# Fitting a nanobody to a putative pre-16S rRNA nuclease

Covering a nonpolar patch on a protein displaces water, which generally helps two molecules associate. Covering a charged group has a cost unless the partner supplies a substitute for the lost water. The site considered here, on a bacterial putative pre-16S rRNA nuclease, poses both problems at once: it combines strand residues that are largely hydrophobic with helices and loops rich in charge.

Target sequence: MPRVLAIDYGDRHLGLALSDLLEITAQPFGTYTLKASQEENRKFFSDLVKEKKIEEIILGLPIRMDGTEGSRAELTRKFARWLEEATGQKVILWDERLTTKEALKRLDSFKGSFREKKAREDEQAAVIILETYLEKKRYHADRSEENS

Starting nanobody: QVQLVETGGGLVQAGGSLRLSCAASGRSLSLYTVAWFRQAPGTEREFVALIMQGGDTEYADSVKGRFVISRDNDKNMAYLQMNSLKSEDTAIYYCGAAFVVSVSDIPKPEGYEYWGQGTQVTVSS

Folding the sequences together gives this model.
């Protein structure tokens, strides 16, 4: 099966996670900081998609605790359209309100500095986005194929 | 296997309001992105609004500020509140659902897996 890439979209700092070829596990894949040159960004994602055989990209919507995300959501949709053009692959917006909260819970026992905890937050958010997506995708596929 | 049924259509004067309902059965609507489309005679189905599983929304420019999409997963329902209605809003309104929709497929009927039969909205002056 092709891989799924999940992106935790922030300002310029993206958390990345990648599925295995069976779409069973979500693996952390580090972070990427967007460059000023859109051509460098295009090359990064185009190359990544080709090298890892990615045919589906899940782009998480950032959700603040107070629920405000109007301009952020618009930026995320704009990035998604650009990314589809740059990679030629489907980009799915994934709205999961508890993803950031879950990422923080997973890092709650982490005793490093605030900066170290923050750096890992973006990566964990991408992993949770991908885990949640893959779980629901399997659930949807199973119910669609049941003879009931 | 999701069945969708739209209700709440009817005749309304320009400037008035209507609330459309989309009732789902067969599966929990919480698994799906839900959208409203509309179709006037002689046209293709046109995107109106979408609400994702987590509650994020998107609207066509022609309805922004006038229409509000919402969902109630406990009741397995989605809604379209239509305010400040205009004659141009006259159409058959369809509720659609999909597990996921790519950003380029949001305005395309082909991006959606399940559809209702539609409910007529007629806006008169």
């Amino acid at each position: 099966m092709p891989r799924v890439l999940a992106i935790d979209y922030g300002d310029r700092h993206l958390g990345l996670a990648l599925s295995d070829l069976l779409e069973i596990t979500a693996q952390p894949f580090g972070t990427y900081t967007l460059k000023a040159s859109q051509e460098e960004n295009r090359k990064f994602f185009s190359d990544l998609v080709k090298e890892k055989k990615i045919e589906e990209i899940i782009l998480g919507l950032p959700i603040r605790m107070d629920g405000t995300e109007g301009s952020r959501a618009e930026l995320t949709r704009k990035f998604a359209r650009w990314l589809e053009e740059a990679t030629g692959q489907k980009v799915i917006l994934w709205d999961e309100r508890l993803t950031t909260k879950e990422a923080l819970k997973r890092l709650d026992s982490f005793k490093g500095s605030f900066r170290e905890k923050k750096a890992r937050e973006d990566e964990q958010a991408a992993v949770i986005i991908l885990e949640t997506y893959l779980e629901k995708k399997r659930y949807h596929a199973d119910r669609s194929e049941e003879n009931s | 296997q999701v069945q969708l049924v739209e209700t709440g259509g009817g005749l309304v004067q320009a400037g008035g309001s209507l609330r459309l309902s989309c009732a789902a059965s067969g599966r929990s609507l919480s698994l799906y992105t839900v959208a409203w489309f509309r179709q006037a005679p002689g046209t293709e189905r046109e995107f109106v609004a979408l609400i994702m599983q987590g509650g994020d929304t998107e609207y066509a420019d022609s309805v922004k500020g006038r229409f509000v999409i919402s969902r109630d997963n406990d009741k397995n329902m989605a809604y379209l509140q239509m305010n400040s209605l205009k004659s141009e809003d006259t159409a058959i309104y369809y509720c659609g659902a999909a597990f996921v929709v790519s950003v380029s497929d949001i305005p395309k009927p082909e991006g959606y897996e399940y559809w209702g039969q539609g409910t007529q909205v007629t806006v008169s002056s």

All structures and effects on binding described here come from computation, and none has been measured. Residues are numbered sequentially along each chain, without an antibody numbering scheme.

In the starting model, the nanobody's CDR1 loop lies against the target helix carrying K136, H140 and R143. CDR2 meets the target around L61, R77 and D95. CDR3 reaches from H140 across the strand V91–W94 to the helix carrying A80 and E84. Every change is made in the nanobody, and each variant is compared with the reference, the best design up to that point.

## 1. L31D and T57S

The calculation favors L31D in CDR1 combined with T57S in CDR2. Leucine 31 rests against target K136, Y139 and H140, whereas aspartate finds no steady partner, and binder R27 loses its hydrogen bond to the backbone of Y139. Position 57 only grazes target R77 as either threonine or serine. These contacts do not explain the gain. Both changes enter the reference.

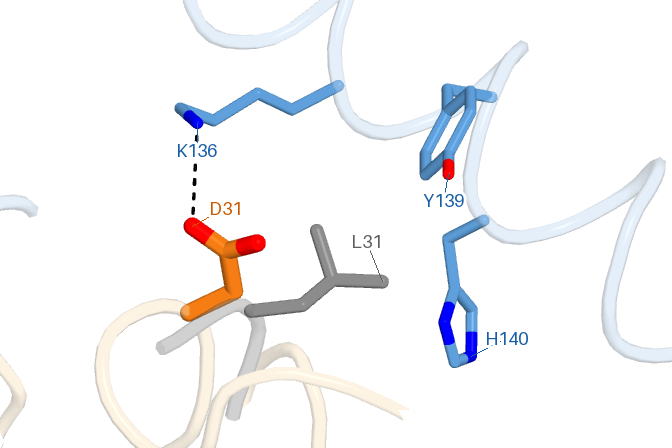
L31D beside target K136, Y139 and H140, with the old side chain gray, the new one orange and the target's residues blue. Throughout, dashed lines are the polar contacts of just the one model drawn; the description keeps to bonds found in a majority of the models.

## 2. V103A

V103A, in CDR3, is predicted to weaken binding. Valine fits among target A80, R81, E84 and L93 while its backbone hydrogen-bonds to that of V91. Alanine keeps this bond and adds a backbone bond to E84, but its side chain reaches only A80. The two missing methyl groups probably leave the space between helix and strand underfilled.

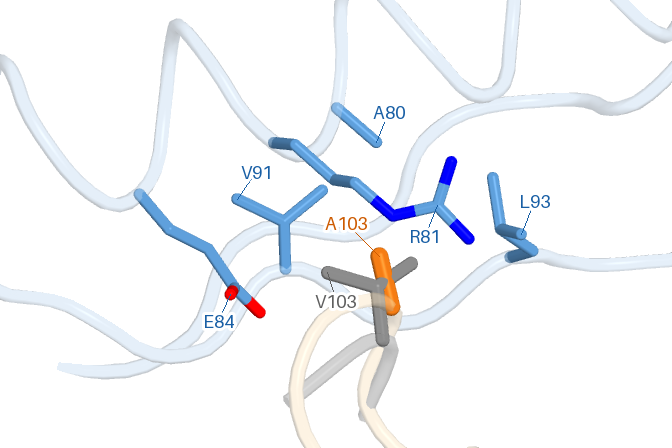
V103A with target A80, R81, E84, V91 and L93.

## 3. D56S

D56S, in CDR2, is predicted to strengthen binding. In the reference, the aspartate lies against target L61 and I63, a poor setting for a charge. Serine hydrogen-bonds to target D95 through both its side chain and its backbone. A plausible reading is that a neutral hydroxyl can donate a bond to a carboxylate that aspartate would repel.

Elsewhere, binder D31 settles against target K136 and H140, while binder E113 loses its bond to H140. S56 is carried forward.

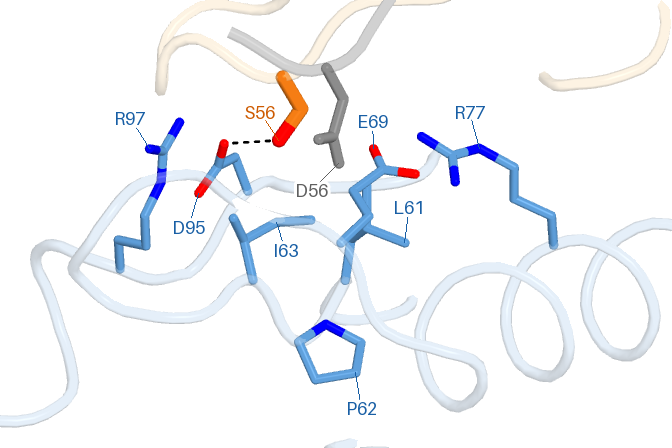
D56S with target L61, I63, E69, R77, D95 and R97.

## 4. S104N

S104N, in CDR3, leaves predicted binding essentially unchanged. Serine and asparagine both hydrogen-bond to target E84, and the larger amide also leans against it. Either donor appears to serve, and the reference keeps serine.

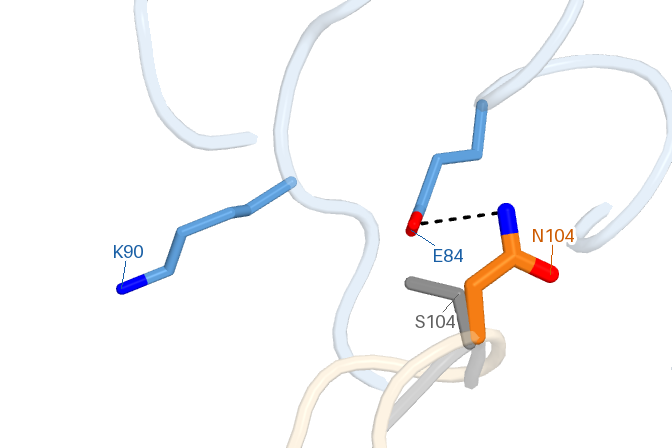
S104N with target E84 and K90.

## 5. S56Q and S57G

The calculation is indifferent to the CDR2 pair S56Q and S57G. Glutamine gives up the side-chain bond to target D95 but keeps the backbone bond, hydrogen-bonds to E69 and extends over L61 and I63. Position 57 remains peripheral, and binder D31 loses its links to target K136 and H140. Gains and losses may cancel, and neither change is kept.

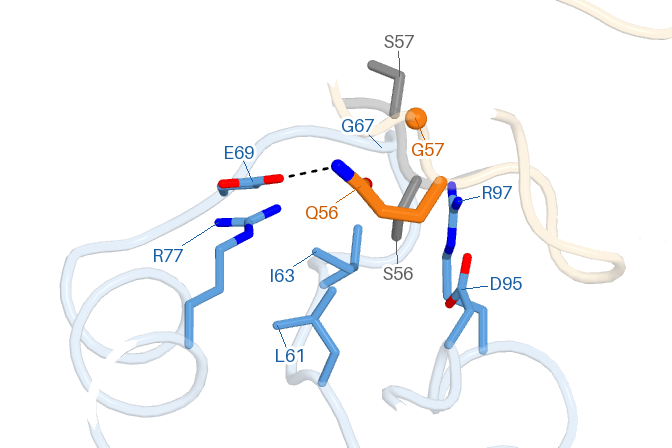
S56Q and S57G with target L61, I63, E69, R77 and D95.

## 6. V103N

V103N is strongly disfavored by the calculation. The backbone bond to target V91 survives, but asparagine touches only A80, losing valine's contacts with R81, E84 and L93. Binder D31 also loses its salt bridge to target K136. Asparagine is close to valine in size yet fares worse than alanine, which suggests an added cost for placing a polar amide where hydrocarbon fits.

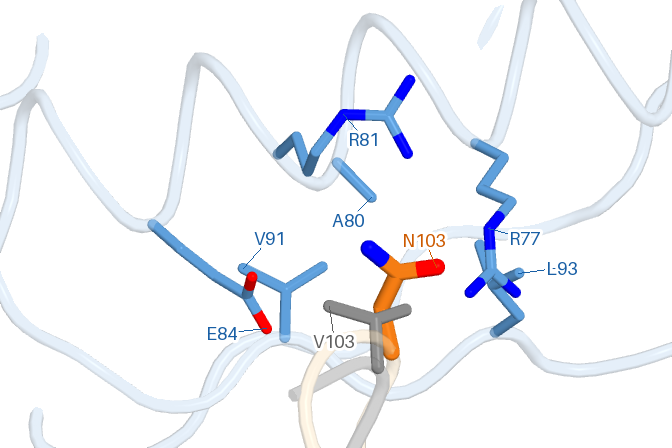
V103N with target A80, R81, E84, V91 and L93.

## 7. F99E

F99E, in CDR3, is predicted to weaken binding greatly. The phenyl ring spans target Y133, K136, K137 and H140. Glutamate retains only H140, to which it hydrogen-bonds, and binder R27 slips away from target R143. Two nearby lysines might seem to invite an acid, but no salt bridge forms with the glutamate. Their long hydrocarbon stems apparently offer a surface better suited to a ring.

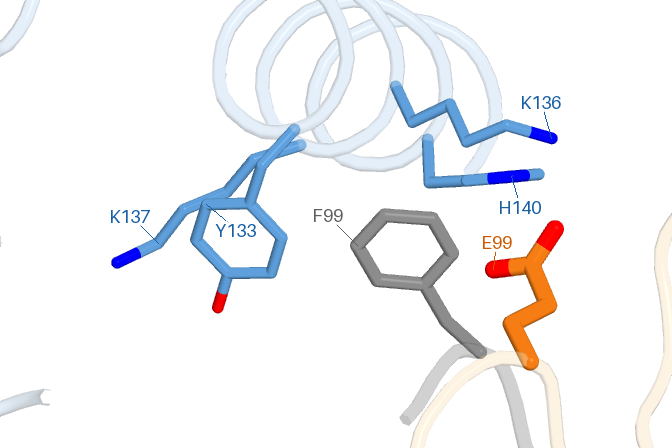
F99E with target Y133, K136, K137 and H140.

## 8. G55T and V100A

Together, G55T in CDR2 and V100A in CDR3 make no appreciable difference to predicted binding. Alanine 100 still touches target I92, as valine does, and threonine 55 makes only glancing contacts. Binder S56 trades its bonds to target D95 for one to E69, and binder G54 releases target R97. The loop seems to have alternative polar partners of similar value. The reference stands.

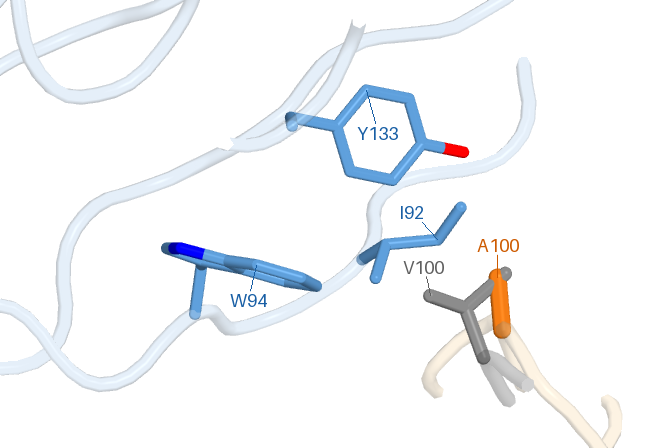
V100A with target I92, W94 and Y133.

## 9. Q53A and V103D

The calculation heavily disfavors Q53A in CDR2 with V103D in CDR3. Alanine 53 loses glutamine's contact with target W94. Aspartate 103 keeps only the backbone bond to target V91, and binder K108 comes near the like charge of target K90. A carboxylate in valine's place, close to target E84, is the likely main liability given variants 2 and 6, although Q53A may contribute.

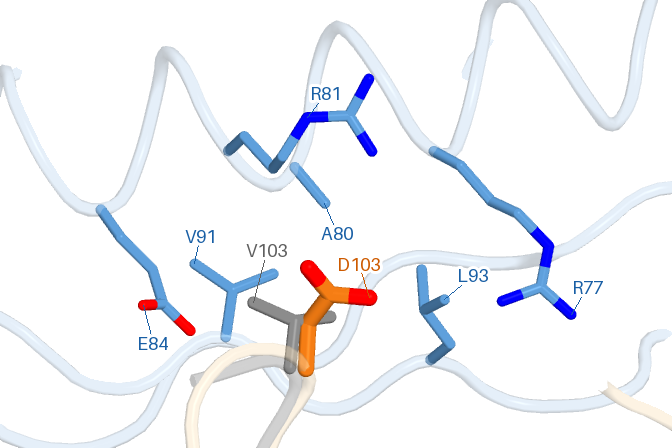
V103D with target A80, R81, E84, V91 and L93.

## 10. R27Y and F99M

Predicted binding weakens with R27Y in CDR1 and F99M in CDR3. Tyrosine 27 stays against target R143, removing both a clash of positive charges and a hydrogen bond to the target backbone. Methionine 99 reaches only H140, leaving Y133, K136 and K137, and binder D31 also disengages. The pattern echoes variant 7 and hints that position 99 needs a ring's breadth as well as its hydrophobicity, though the two changes cannot be separated.

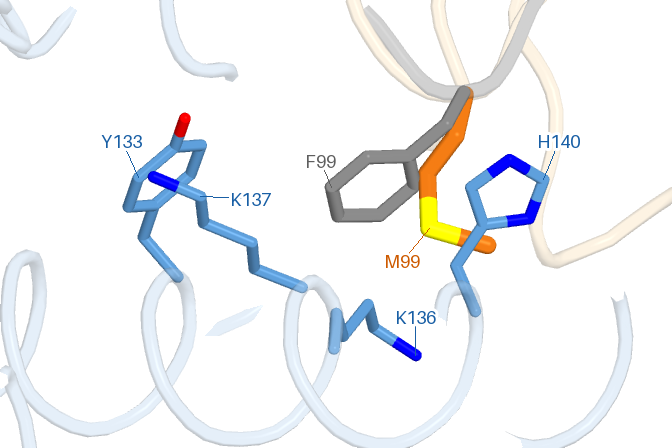
F99M with target Y133, K136, K137 and H140.

## 11. S57N and V101P

S57N in CDR2 with V101P in CDR3 is disfavored by the calculation. Before and after, position 57 merely brushes target E69 and R77, and position 101 brushes I92. The contacts offer no explanation. Proline restricts the backbone and might strain CDR3, but that is conjecture.

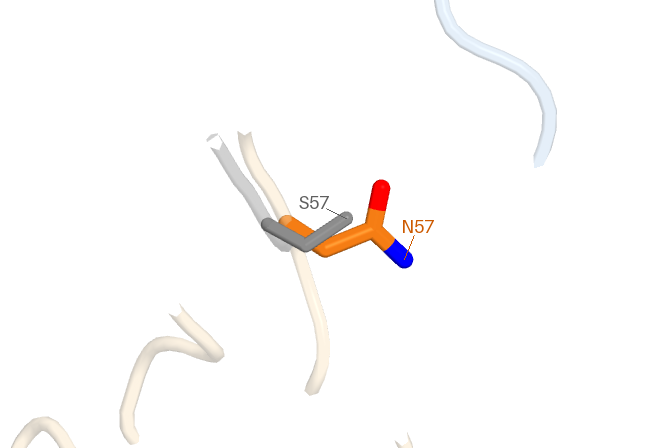
S57N, with no target residue near enough to be drawn.

## 12. G54S and S56E

The CDR2 changes G54S and S56E are predicted to weaken binding. Serine 54 touches target D95 but loses glycine's backbone bond to R97. Glutamate 56 contacts target L61 and forms a salt bridge with R77, at the expense of the bonds to D95. Binder D31 loses contacts too. The salt bridge is evidently not enough to offset the losses. As in variant 3, an acid at 56 is on the losing side, although G54S may share responsibility.

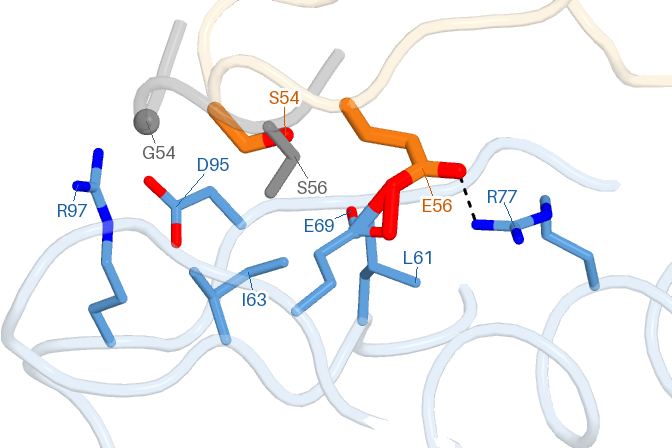
G54S and S56E with target L61, E69, R77, D95 and R97.

## 13. R27H and Q53N

R27H in CDR1 and Q53N in CDR2 have a neutral predicted effect. Histidine 27 remains against target R143 without arginine's repulsion or its bond to the target backbone. The shorter asparagine 53 draws back from target W94, while binder F99 gains contact with that ring and the backbones of binder G54 and G55 bond to target D95. Neither original side chain seems indispensable, but the reference is retained.

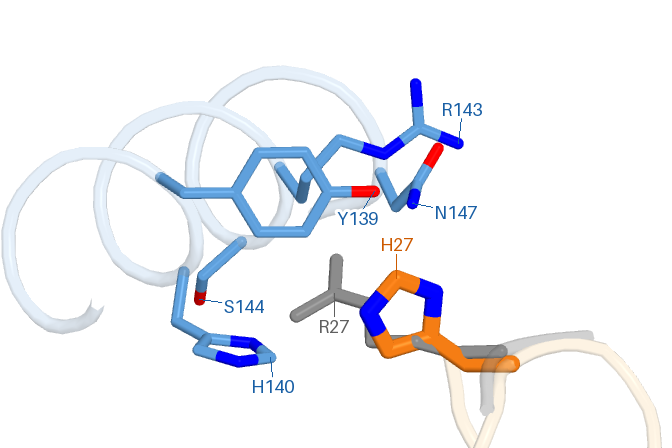
R27H with target Y139, H140, R143 and S144.

## 14. G55T

G55T alone scarcely alters predicted binding. Where glycine has little contact, threonine hydrogen-bonds to the backbone of target G67. Binder S56 exchanges its side-chain bond to target D95 for bonds to E69 and R77, and binder G54 loses its bond to R97. A new hydrogen bond may bring no net benefit when its neighbors rearrange. Glycine stays.

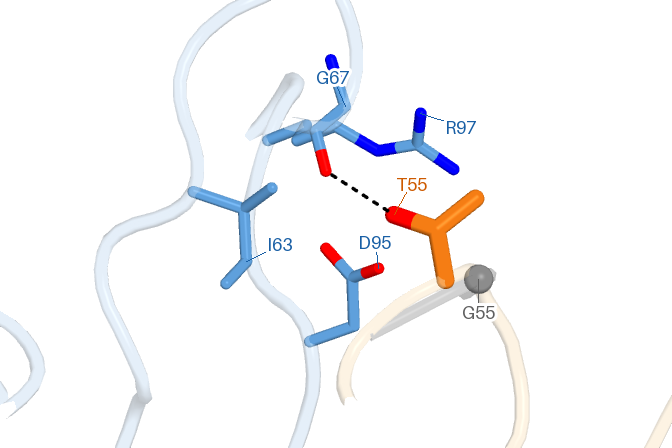
G55T with target I63, G67, D95 and R97.

## 15. Q53M and S102W

A large loss of binding is predicted for Q53M in CDR2 with S102W in CDR3. Methionine 53 keeps contact with target W94 and adds K136. Tryptophan 102 extends beyond serine's partner, target K90, to target E56 and I92. Meanwhile binder D31 parts from target K136 and H140. The added bulk may disturb the overall fit, but the contacts do not show which change is responsible.

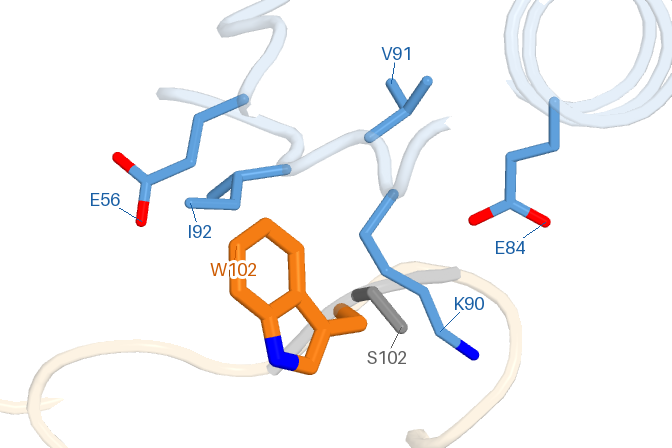
S102W with target E56, E84, K90, V91 and I92.

## 16. R27E and D31L

The CDR1 pair R27E and D31L is favored by the calculation. Glutamate 27 replaces the repulsion from target R143 with a salt bridge. Leucine 31, the starting residue, gives up aspartate's polar bonds to target K136 and H140 but lies against both, and against Y139. Binder F99 gains contact with target W94 as binder M52 and Q53 lose it, and binder G54 and G55 bond to target D95.

Charge complementarity is an attractive explanation, but neither change is tested alone, and variant 1 improves while making the opposite exchange at 31. Both changes join the reference.

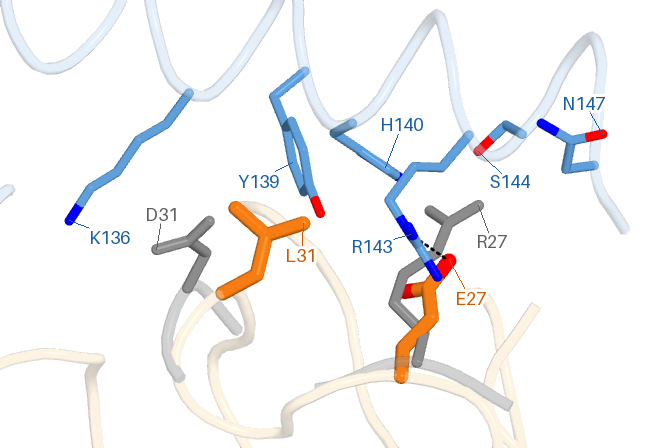
R27E and D31L with target K136, Y139, H140 and R143.

## 17. V100A

V100A alone leaves predicted binding about where it is. Valine touches target I92 and W94. Alanine keeps I92, and binder Q53 takes up contact with W94, perhaps compensating. The same truncation that is disfavored at 103 is thus tolerated at 100. The reference keeps valine.

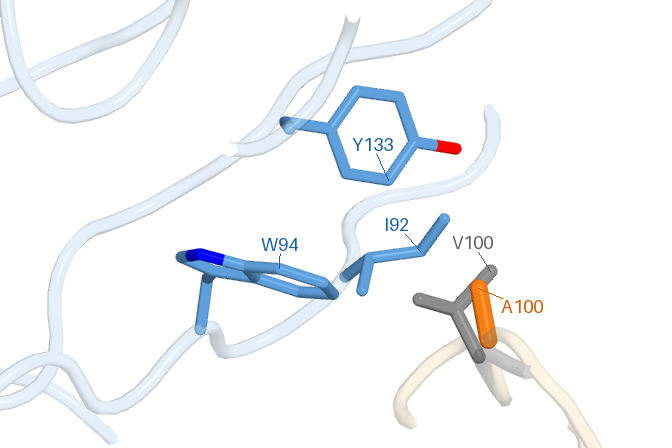
V100A with target I92, W94 and Y133.

## 18. Y32W and E113L

Y32W in CDR1 with E113L in CDR3 is predicted to weaken binding sharply. Tryptophan 32 rests on target H140 as tyrosine does, while leucine 113 loses glutamate's hydrogen bond to it. Binder L31 gains a backbone bond to H140 but no longer lies against that residue or K136. Since the E113 bond also disappears in the favored variant 3, its loss is unlikely to be the whole cause. Crowding by the larger ring may contribute.

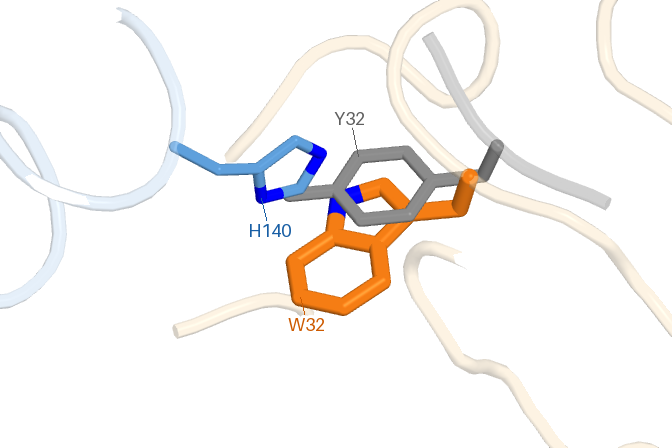
Y32W with target H140.

## The resulting design

Variant 16 is the best overall. It differs from the start by R27E, D56S and T57S, position 31 having returned to leucine. The calculation favors it strongly over the starting nanobody and models its interface with confidence.

Final nanobody: QVQLVETGGGLVQAGGSLRLSCAASGESLSLYTVAWFRQAPGTEREFVALIMQGGSSEYADSVKGRFVISRDNDKNMAYLQMNSLKSEDTAIYYCGAAFVVSVSDIPKPEGYEYWGQGTQVTVSS

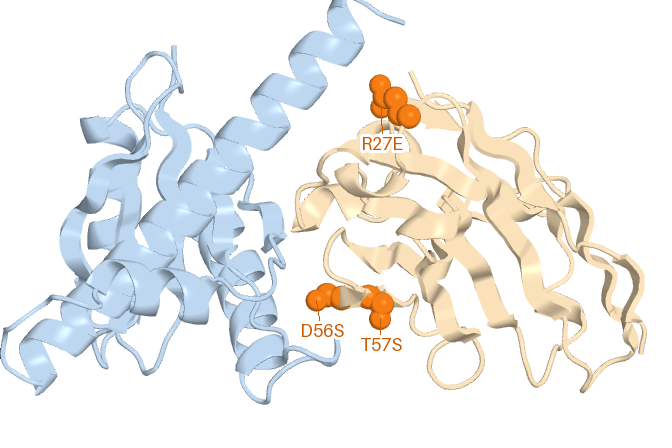
The final complex, with the target pale blue, the nanobody pale orange and the side chains that differ from the start as orange spheres.

## What the target asks of a binder

The predictions favor two hydrophobic anchors in CDR3. Position 103 calls for a nonpolar side chain like valine to fill the space by target A80, R81, E84 and L93, with its backbone bonded to V91. Position 99 calls for a broad ring like phenylalanine across target W94, Y133, K136, K137 and H140. Smaller or polar replacements at 103, and an acid at 99, are best avoided.

Around these anchors, the predictions favor matching the local charge. At binder position 56, a neutral donor suits target D95 better than an acid does. The best design also pairs binder E27 with target R143, E58 with R77 and D105 with K90, although none of these salt bridges is tested in isolation.

Positions 55, 100 and 104 tolerate the modest substitutions tried. Tryptophan at 32 or 102 and proline at 101 warrant caution, though each appears only alongside another change. On this surface, the predictions reward preserving the anchors and their fit more reliably than adding contacts.